Side-chain changes in a minibinder against Paracoccus SoxS

The target, SoxS protein from Paracoccus: MGAAAVMLPLGVRAAPPSGWRLMMVESPACHHCRAWHAQIGPGYAASAAGRAAPILHVDVDGPYPDGLALARRPWITPTFVLLSDGSEAGRIEGYVGQRYFYPVLEEMMRGAGLTLGA

The starting design, a 94-residue minibinder: SLEEEIEEELEKLMEEFITEFKPSEEEAEIVKDVVAEIIEAPNLEELTEKEFISLFMKLQKKVQEELSSIFQFNDFNQFMFSQYDEMEEIRSQQ

In silico complex, binder last:
Amino acid sequence: MGAAAVMLPLGVRAAPPSGWRLMMVESPACHHCRAWHAQIGPGYAASAAGRAAPILHVDVDGPYPDGLALARRPWITPTFVLLSDGSEAGRIEGYVGQRYFYPVLEEMMRGAGLTLGA
Amino acid sequence: SLEEEIEEELEKLMEEFITEFKPSEEEAEIVKDVVAEIIEAPNLEELTEKEFISLFMKLQKKVQEELSSIFQFNDFNQFMFSQYDEMEEIRSQQ
């Protein structure tokens, strides 16, 4: 049911990402980003967290999706921003490592009101 | 005591981190303050992974708000969780 969001003003052409998304702000030169891609990336989409909040990969230098409401501009790579209809509901700055990535992410999701499916 | 043993090992890991990553004096003070907050947790010897994650998120947010530029947050984050791993190791030995 996205019908309530169709009244865009003139001059605004794009809506923010809808629903829950995890925005990963990254850089090609970032070795911690490469570690994430090797360790977490292959399984993320199939995980409970990934099904609940599909990943958005964004270069730290842009372009960023239109219409985001962020607490502040990301500057550390990687930064993981949990988005609810384009509004920041939480963030994790930096990669915590393979062992703790999902526990930390899932705690942020719970605190933001995202209920993971069984 | 178990609490004292945990505190001693966490301080040792902190000193090793500072030696390896050579943070600035300001950054080193923040690392020391963070470790002090971990050591002062009310249930240190029984701190669960979930409780530590909550503390980690609080501390990371505080550090980000207090400094406009700080050393390698990726390595700092992983250092934070090495603190928890050491707590678990000590507790498993009783």

The site on SoxS centres on a strand and loop running from R91 to G97, whose backbone offers hydrogen bonds. To one side lie the target's H32 and a loop bearing W75 and I76. To the other, a helix presents Y100, P103, V104 and M108, bordered by charged R99, E107 and R110. The binder meets this surface with its third and fourth helices.

All structures and binding effects described here are computed, not measured. Each variant is made from the best design so far, called the template, and compared with it. Changes always refer to the binder.

1. S54Y/Q60W/F73R/Q78R is predicted to be severely damaging. In the template, Q60 and Q78 hydrogen-bond to the backbone of target E93 and Y95, respectively, F73 rests against target W75 and I76, and S54 grazes target E107. The variant cannot be placed reliably on SoxS. Replacing both backbone-binding glutamines is a plausible cause, though no single change can be blamed.

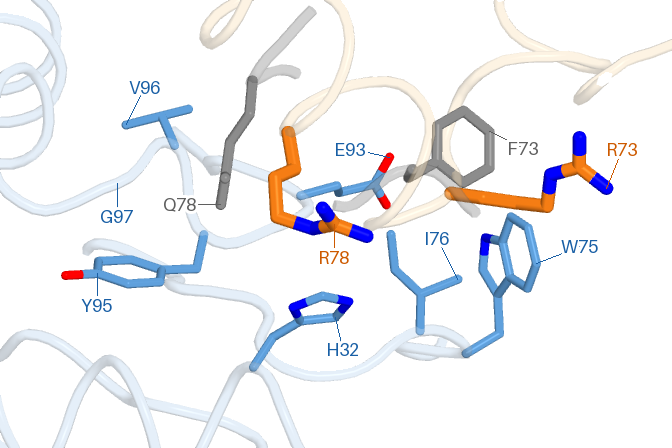
Q78R and F73R near target W75, I76, Y95 and V96, with old side chains in gray, new ones in orange and target residues in blue. Throughout, dashed lines are the polar contacts of just the one model drawn; the text counts only contacts that most of the models share.

2. S68L/S69A/N74T/F81W is also predicted to be highly damaging, leaving no dependable model of the complex. Binder loop positions 68 and 69 had little contact to lose. N74, however, bonded to the backbone of target T77 and Y95, and F81 lay across target V96, Y100 and V104. Branched threonine or bulky tryptophan may fit these places poorly.

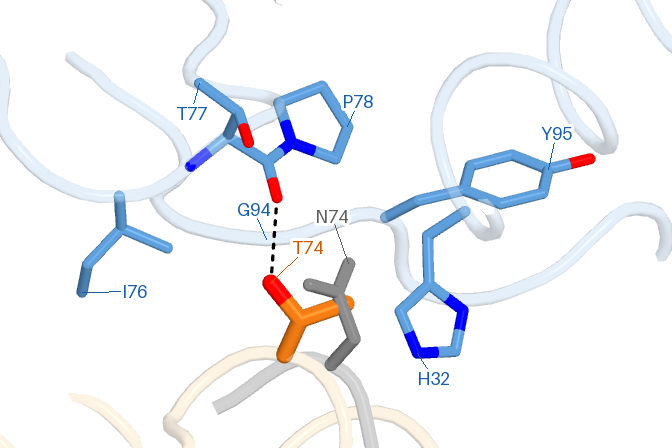
N74T beside target H32, T77, G94 and Y95.

3. F73I/N74S is predicted to be advantageous and becomes the template. At the start of binder helix 4, I73 keeps contact with target I76 but gives up W75. S74 retains the bond to the target's Y95 backbone and settles against that residue, while losing the bond to T77. Nearby, binder D75 gains a hydrogen bond to target H32. Smaller side chains may let this end of the helix seat better, but the credit belongs to the pair.

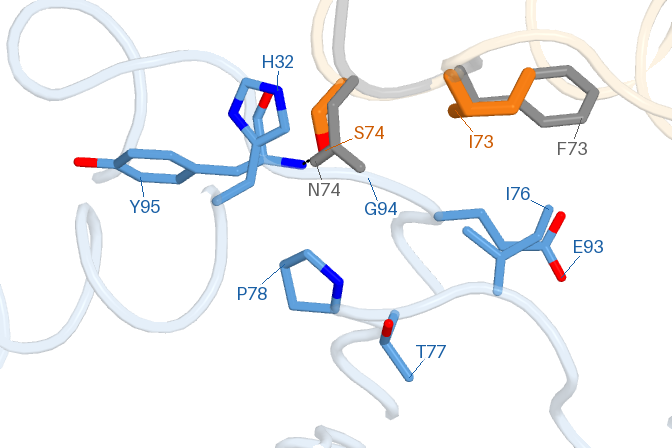
N74S and F73I among target H32, I76, T77 and Y95.

4. L67I/I70S, in the loop between binder helices 3 and 4, brings a predicted advantage and is carried forward. Position 67 acquires a glancing contact with target W75, while position 70 loses one on becoming a small, polar serine. So modest an exchange does not explain the gain.

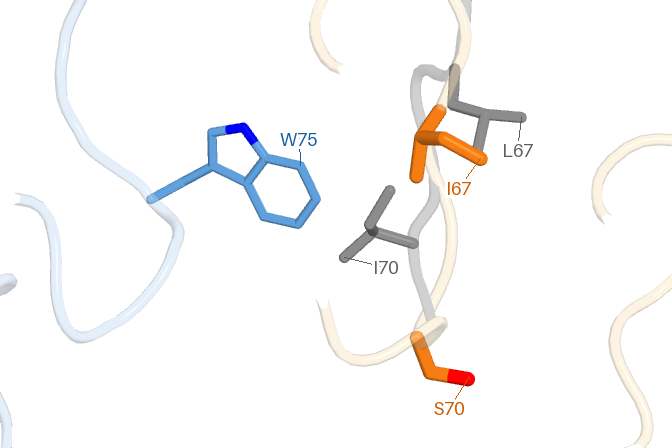
L67I and I70S next to target W75.

5. For Q64Y/I73N/Y84M/D85L, the prediction is severely damaging. The template's Q64 hydrogen-bonds to target R72, I73 leans on target I76 and E93, and Y84 and D85 both meet target Y100, the aspartate through a hydrogen bond. No trustworthy bound arrangement emerges for the variant. Leucine cannot supply that bond, and asparagine is a poor partner for a nonpolar side chain, so several losses may add up.

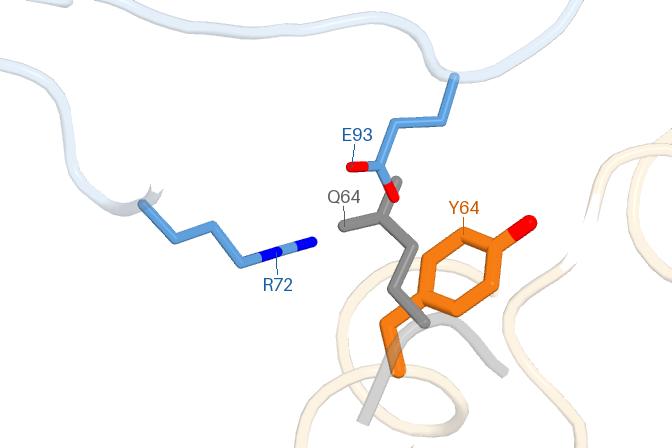
Q64Y with target R72 and E93.

6. K32E/M57F is predicted to be tolerated, with no clear gain, so the template stays. Binder position 32, on helix 2, makes no lasting contact in either form. On helix 3, M57 reached only target M108, whereas phenylalanine also reaches I92 and V104. The ring suits this nonpolar patch chemically, yet its broader contact does not yield a better design here.

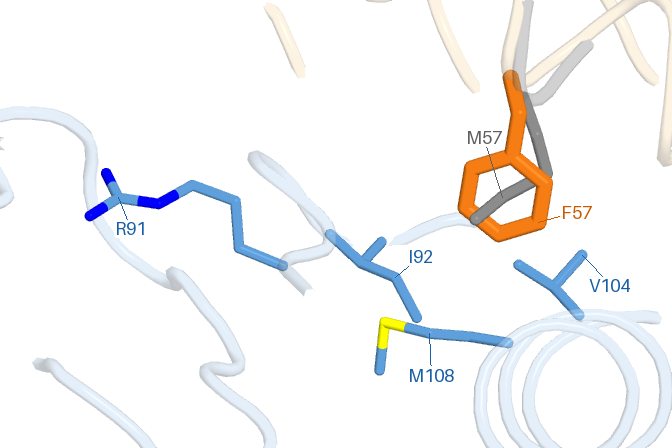
M57F facing target I92, V104 and M108.

7. M57F/Q64V/S69D/E88K is advantageous in the prediction, and all four changes enter the template. F57 now contacts target I92 and V104 in place of M108. V64 trades the hydrogen bond to target R72 for nonpolar contact with I76, staying against E93. D69 engages target W75 more fully than serine did, and K88 gains a hydrogen bond to target Y100 despite approaching positively charged R99. Elsewhere, binder E49 and K50 pick up target P103 and E107, respectively, while binder F56 loses target V104. Since M57F brought no gain in variant 6, its new companions probably matter, alone or together with it.

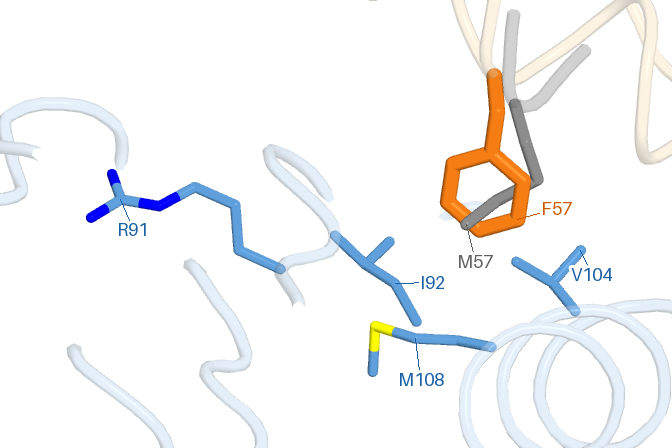
M57F with target R91, I92, V104 and M108.

8. S54K/F71Y is predicted to be tolerated and is not kept. Neither original residue held a steady contact. Y71 reaches from the binder loop to target C30, and its neighbour S70 gains contact with target W75 and a bond to the T77 backbone. K54, though, sits near the like charge of target R110, which might offset those additions.

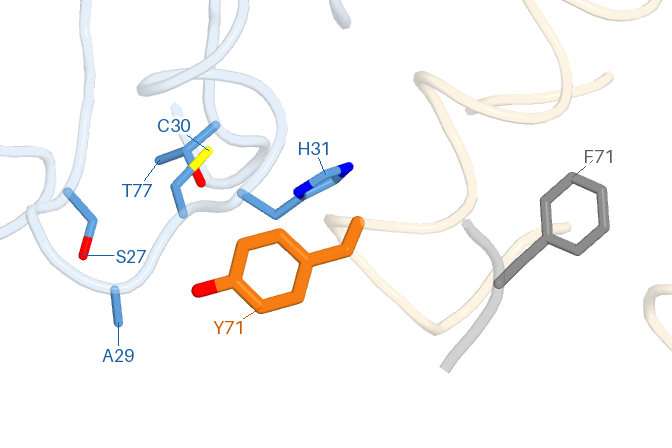
F71Y near target A29, C30, H31 and T77, with the old binder laid onto the new pose.

9. E5Q/E25K/E27Q/F81M is predicted to be very damaging. The first three changes lie on binder helices 1 and 2 and make no stable contact with SoxS before or after. M81 still meets target V96 and Y100 but loses V104. Flexible methionine probably covers this patch less well than a flat ring, although the altered charge elsewhere could contribute.

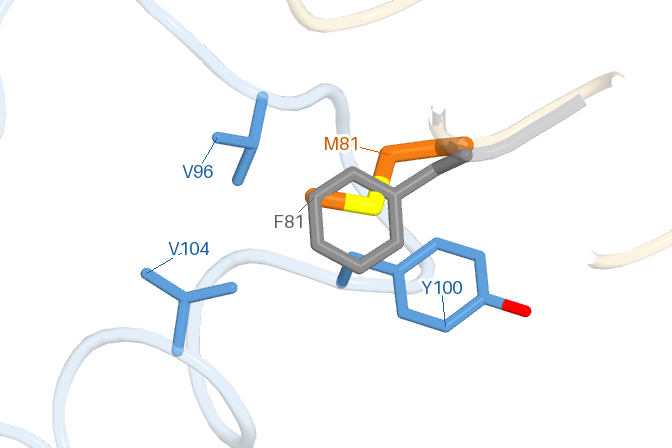
F81M against target V96, Y100 and V104.

10. With E49F/F56Y/S74V/Y84L, the predicted effect is again strongly damaging. F49 and L84 keep their predecessors' partners, but Y56 only skims target V96, where phenylalanine sat firmly. V74, lacking a hydroxyl, loses the bond to the target's Y95 backbone. The bonds from binder D75 to target H32 and from binder N77 to target G94 also vanish, as does the contact of binder I53 with target P103. Although F57 gains target M108, the disrupted polar network likely outweighs it.

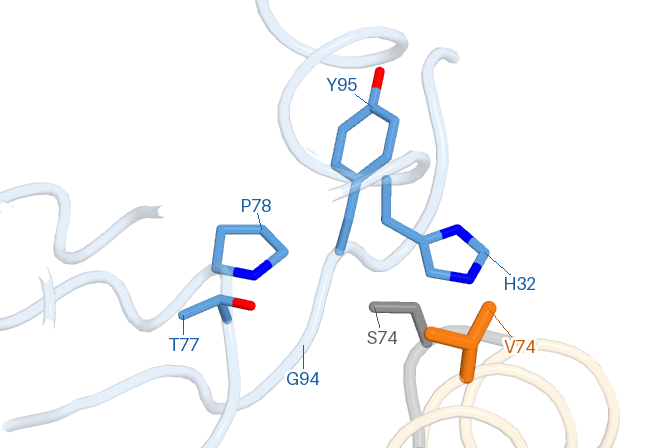
S74V beside target H32, G94 and Y95.

11. D69E/Q78L/D85R/K88M is predicted to be tolerated, leaving the template unchanged. E69 loosens contact with target W75, and L78 gives up the bond to the target's Y95 backbone. R85 stays against target Y100 but loses aspartate's hydrogen bond to it and salt bridge to R99, while M88 disengages. These polar links appear dispensable in this combination. Removing lysine from beside target R99 may compensate, as may new contacts from binder F56 and F57 to target V104 and M108.

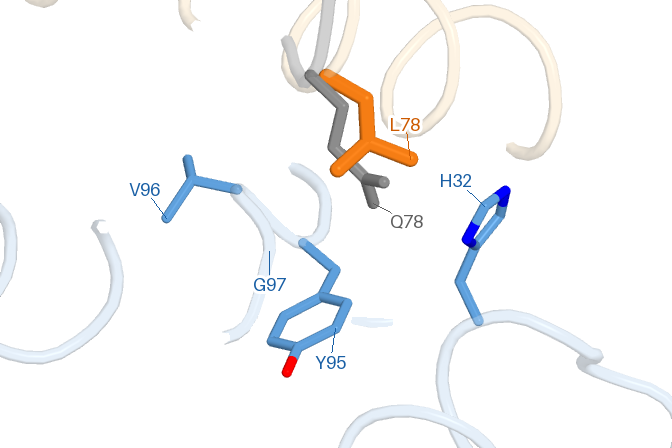
Q78L among target H32, Y95, V96 and G97.

12. S54K/M87I comes out as tolerated, with no predicted benefit, and is set aside. Neither S54 nor M87 engages SoxS steadily. The new lysine just brushes target E107 and the isoleucine stays out of contact, consistent with an unchanged result.

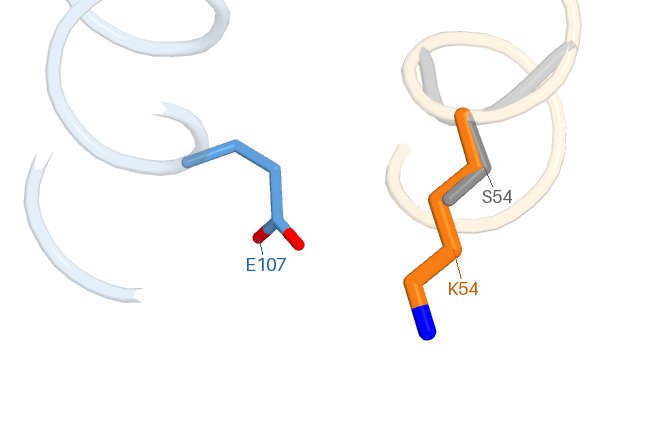
S54K near target E107.

13. F56W/Y84F is predicted to be heavily damaging. W56 keeps target V96 and adds V104, and F84 lies against target Y100 as tyrosine did. Binder N77, however, loses its hydrogen bond to the target's G94 backbone, as in variant 10. The larger ring at 56 may disturb that bond, but the missing hydroxyl at 84 cannot be excluded as a cause.

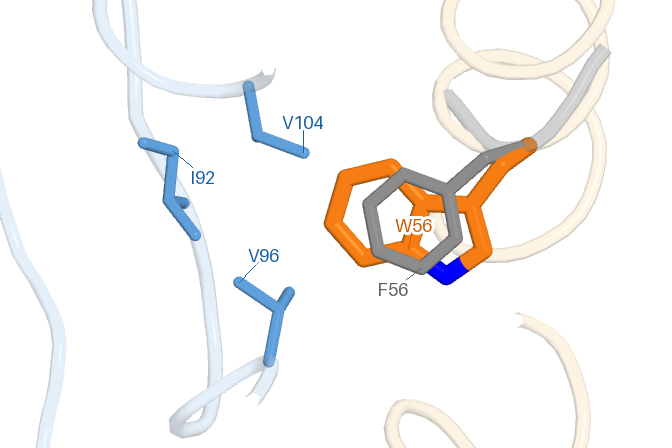
F56W facing target I92, V96 and V104.

14. S68N/Q78I is tolerated in the prediction and is not adopted. Binder position 68 grazes target W75 either way. I78 keeps target V96 but loses G97 and the bond to the Y95 backbone, which binder N77 now supplies. Together with variant 11, this suggests that an aliphatic side chain can stand in for glutamine at 78.

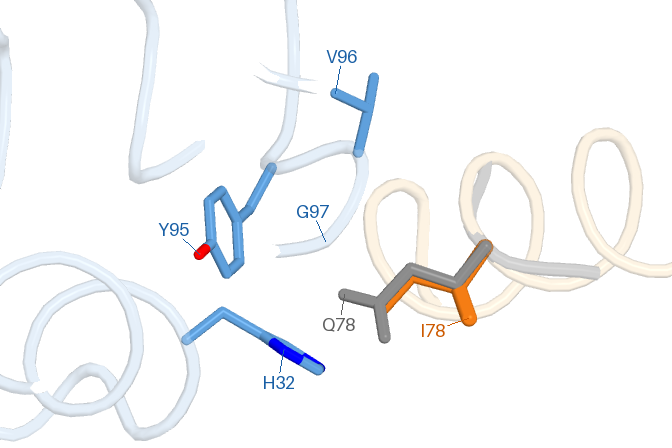
Q78I beside target Y95, V96 and G97.

15. E49D/K50L/N77H/F81K is predicted to be severely damaging, and its placement on SoxS is uncertain. In the template, E49 meets target Y100 and P103, and K50 meets target E107. N77 bonds to the backbone of target E93 and G94, a geometry histidine may not reproduce. Lysine at 81 would put a charge on the nonpolar patch that phenylalanine covered. These last two changes are the likeliest causes, though neither is isolated.

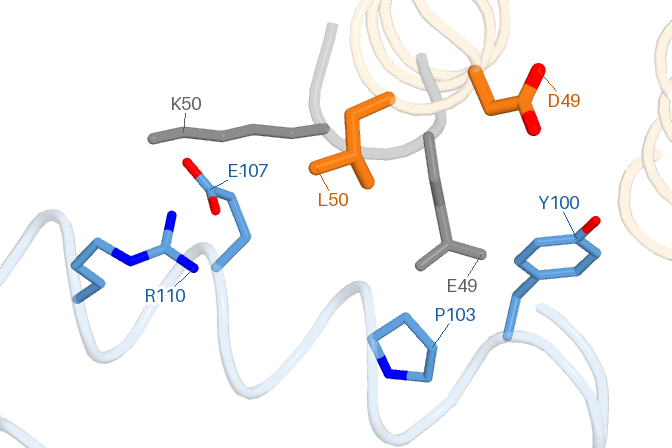
K50L and E49D near target Y100, P103, E107 and R110, with the variant laid onto the earlier design's pose.

16. K50E/S54K/S68N/F81A has a strongly damaging predicted effect. A81 retains target Y100 but is too short for V96 and V104. E50 swaps lysine's unfavorable proximity to target R110 for a like-charge encounter with E107. S54K and S68N make only faint contacts and appeared in tolerated variants, so suspicion falls on the lost ring and the reversed charge.

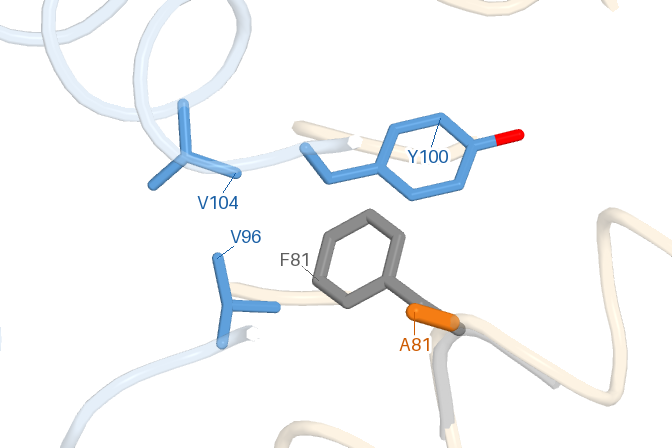
F81A with target V96, Y100 and V104.

17. K50P/V64F/F81W/K88R is predicted to be highly damaging, with no reliable bound structure. Proline may distort binder helix 3 where K50 met target E107. Larger rings must fit where V64 met target I76 and E93 and where F81 met target V96, Y100 and V104, while R88 preserves the charge of the lysine that bonded to Y100. Both variants containing F81W fare badly, but each carries other plausible causes.

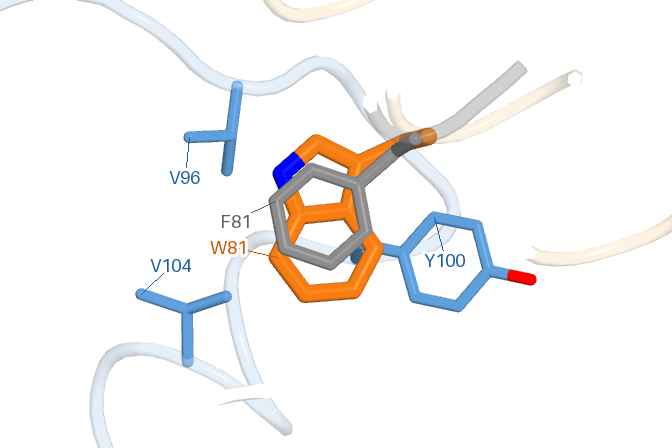
F81W among target V96, Y100 and V104.

The best design overall is variant 7, which carries M57F/Q64V/L67I/S69D/I70S/F73I/N74S/E88K relative to the start. It is predicted to be far better than the starting design, and its interface is modelled with confidence.

Its sequence: SLEEEIEEELEKLMEEFITEFKPSEEEAEIVKDVVAEIIEAPNLEELTEKEFISLFFKLQKKVVEEISDSFQISDFNQFMFSQYDEMKEIRSQQ

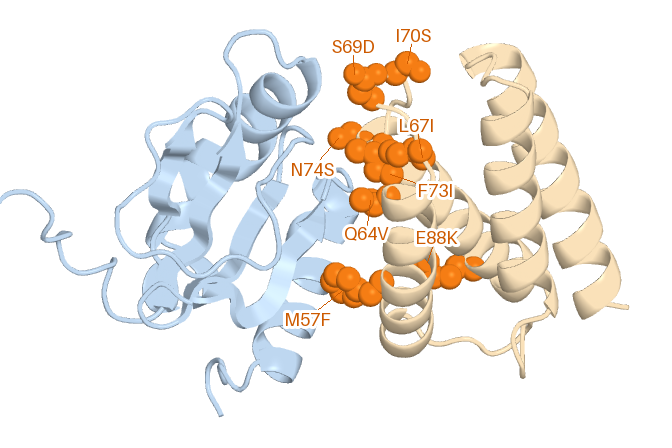
The final complex, with SoxS in pale blue, the binder in pale orange and side chains that differ from the start as orange spheres.

Against SoxS, the predictions favor a binder that hydrogen-bonds to the target backbone from E93 to Y95 and surrounds those bonds with well-fitted nonpolar contacts. Binder Q60, S74 and N77 provide suitable neutral polar side chains, with D75 bonding to target H32 alongside. Q78 joins this network but appears replaceable by leucine or isoleucine.

On the target's I92, V96, Y100 and V104 surface, the favored arrangement is phenylalanine at binder positions 56 and 81, supported by I53, Y84 and phenylalanine or methionine at 57. Toward target W75 and I76, the best design uses compact aliphatic residues at 64, 67 and 73, together with D69. The charged contacts of binder D85 and K88 seem more negotiable.

The predictions argue against replacing F81 with something smaller, larger or charged, enlarging F56, or putting a beta-branched residue at 74, and they counsel caution at Q60 and N77. Each of these warnings rests on variants with several changes. Extra contact alone does not reliably improve predicted binding, particularly when it comes at the cost of the central hydrogen bonds.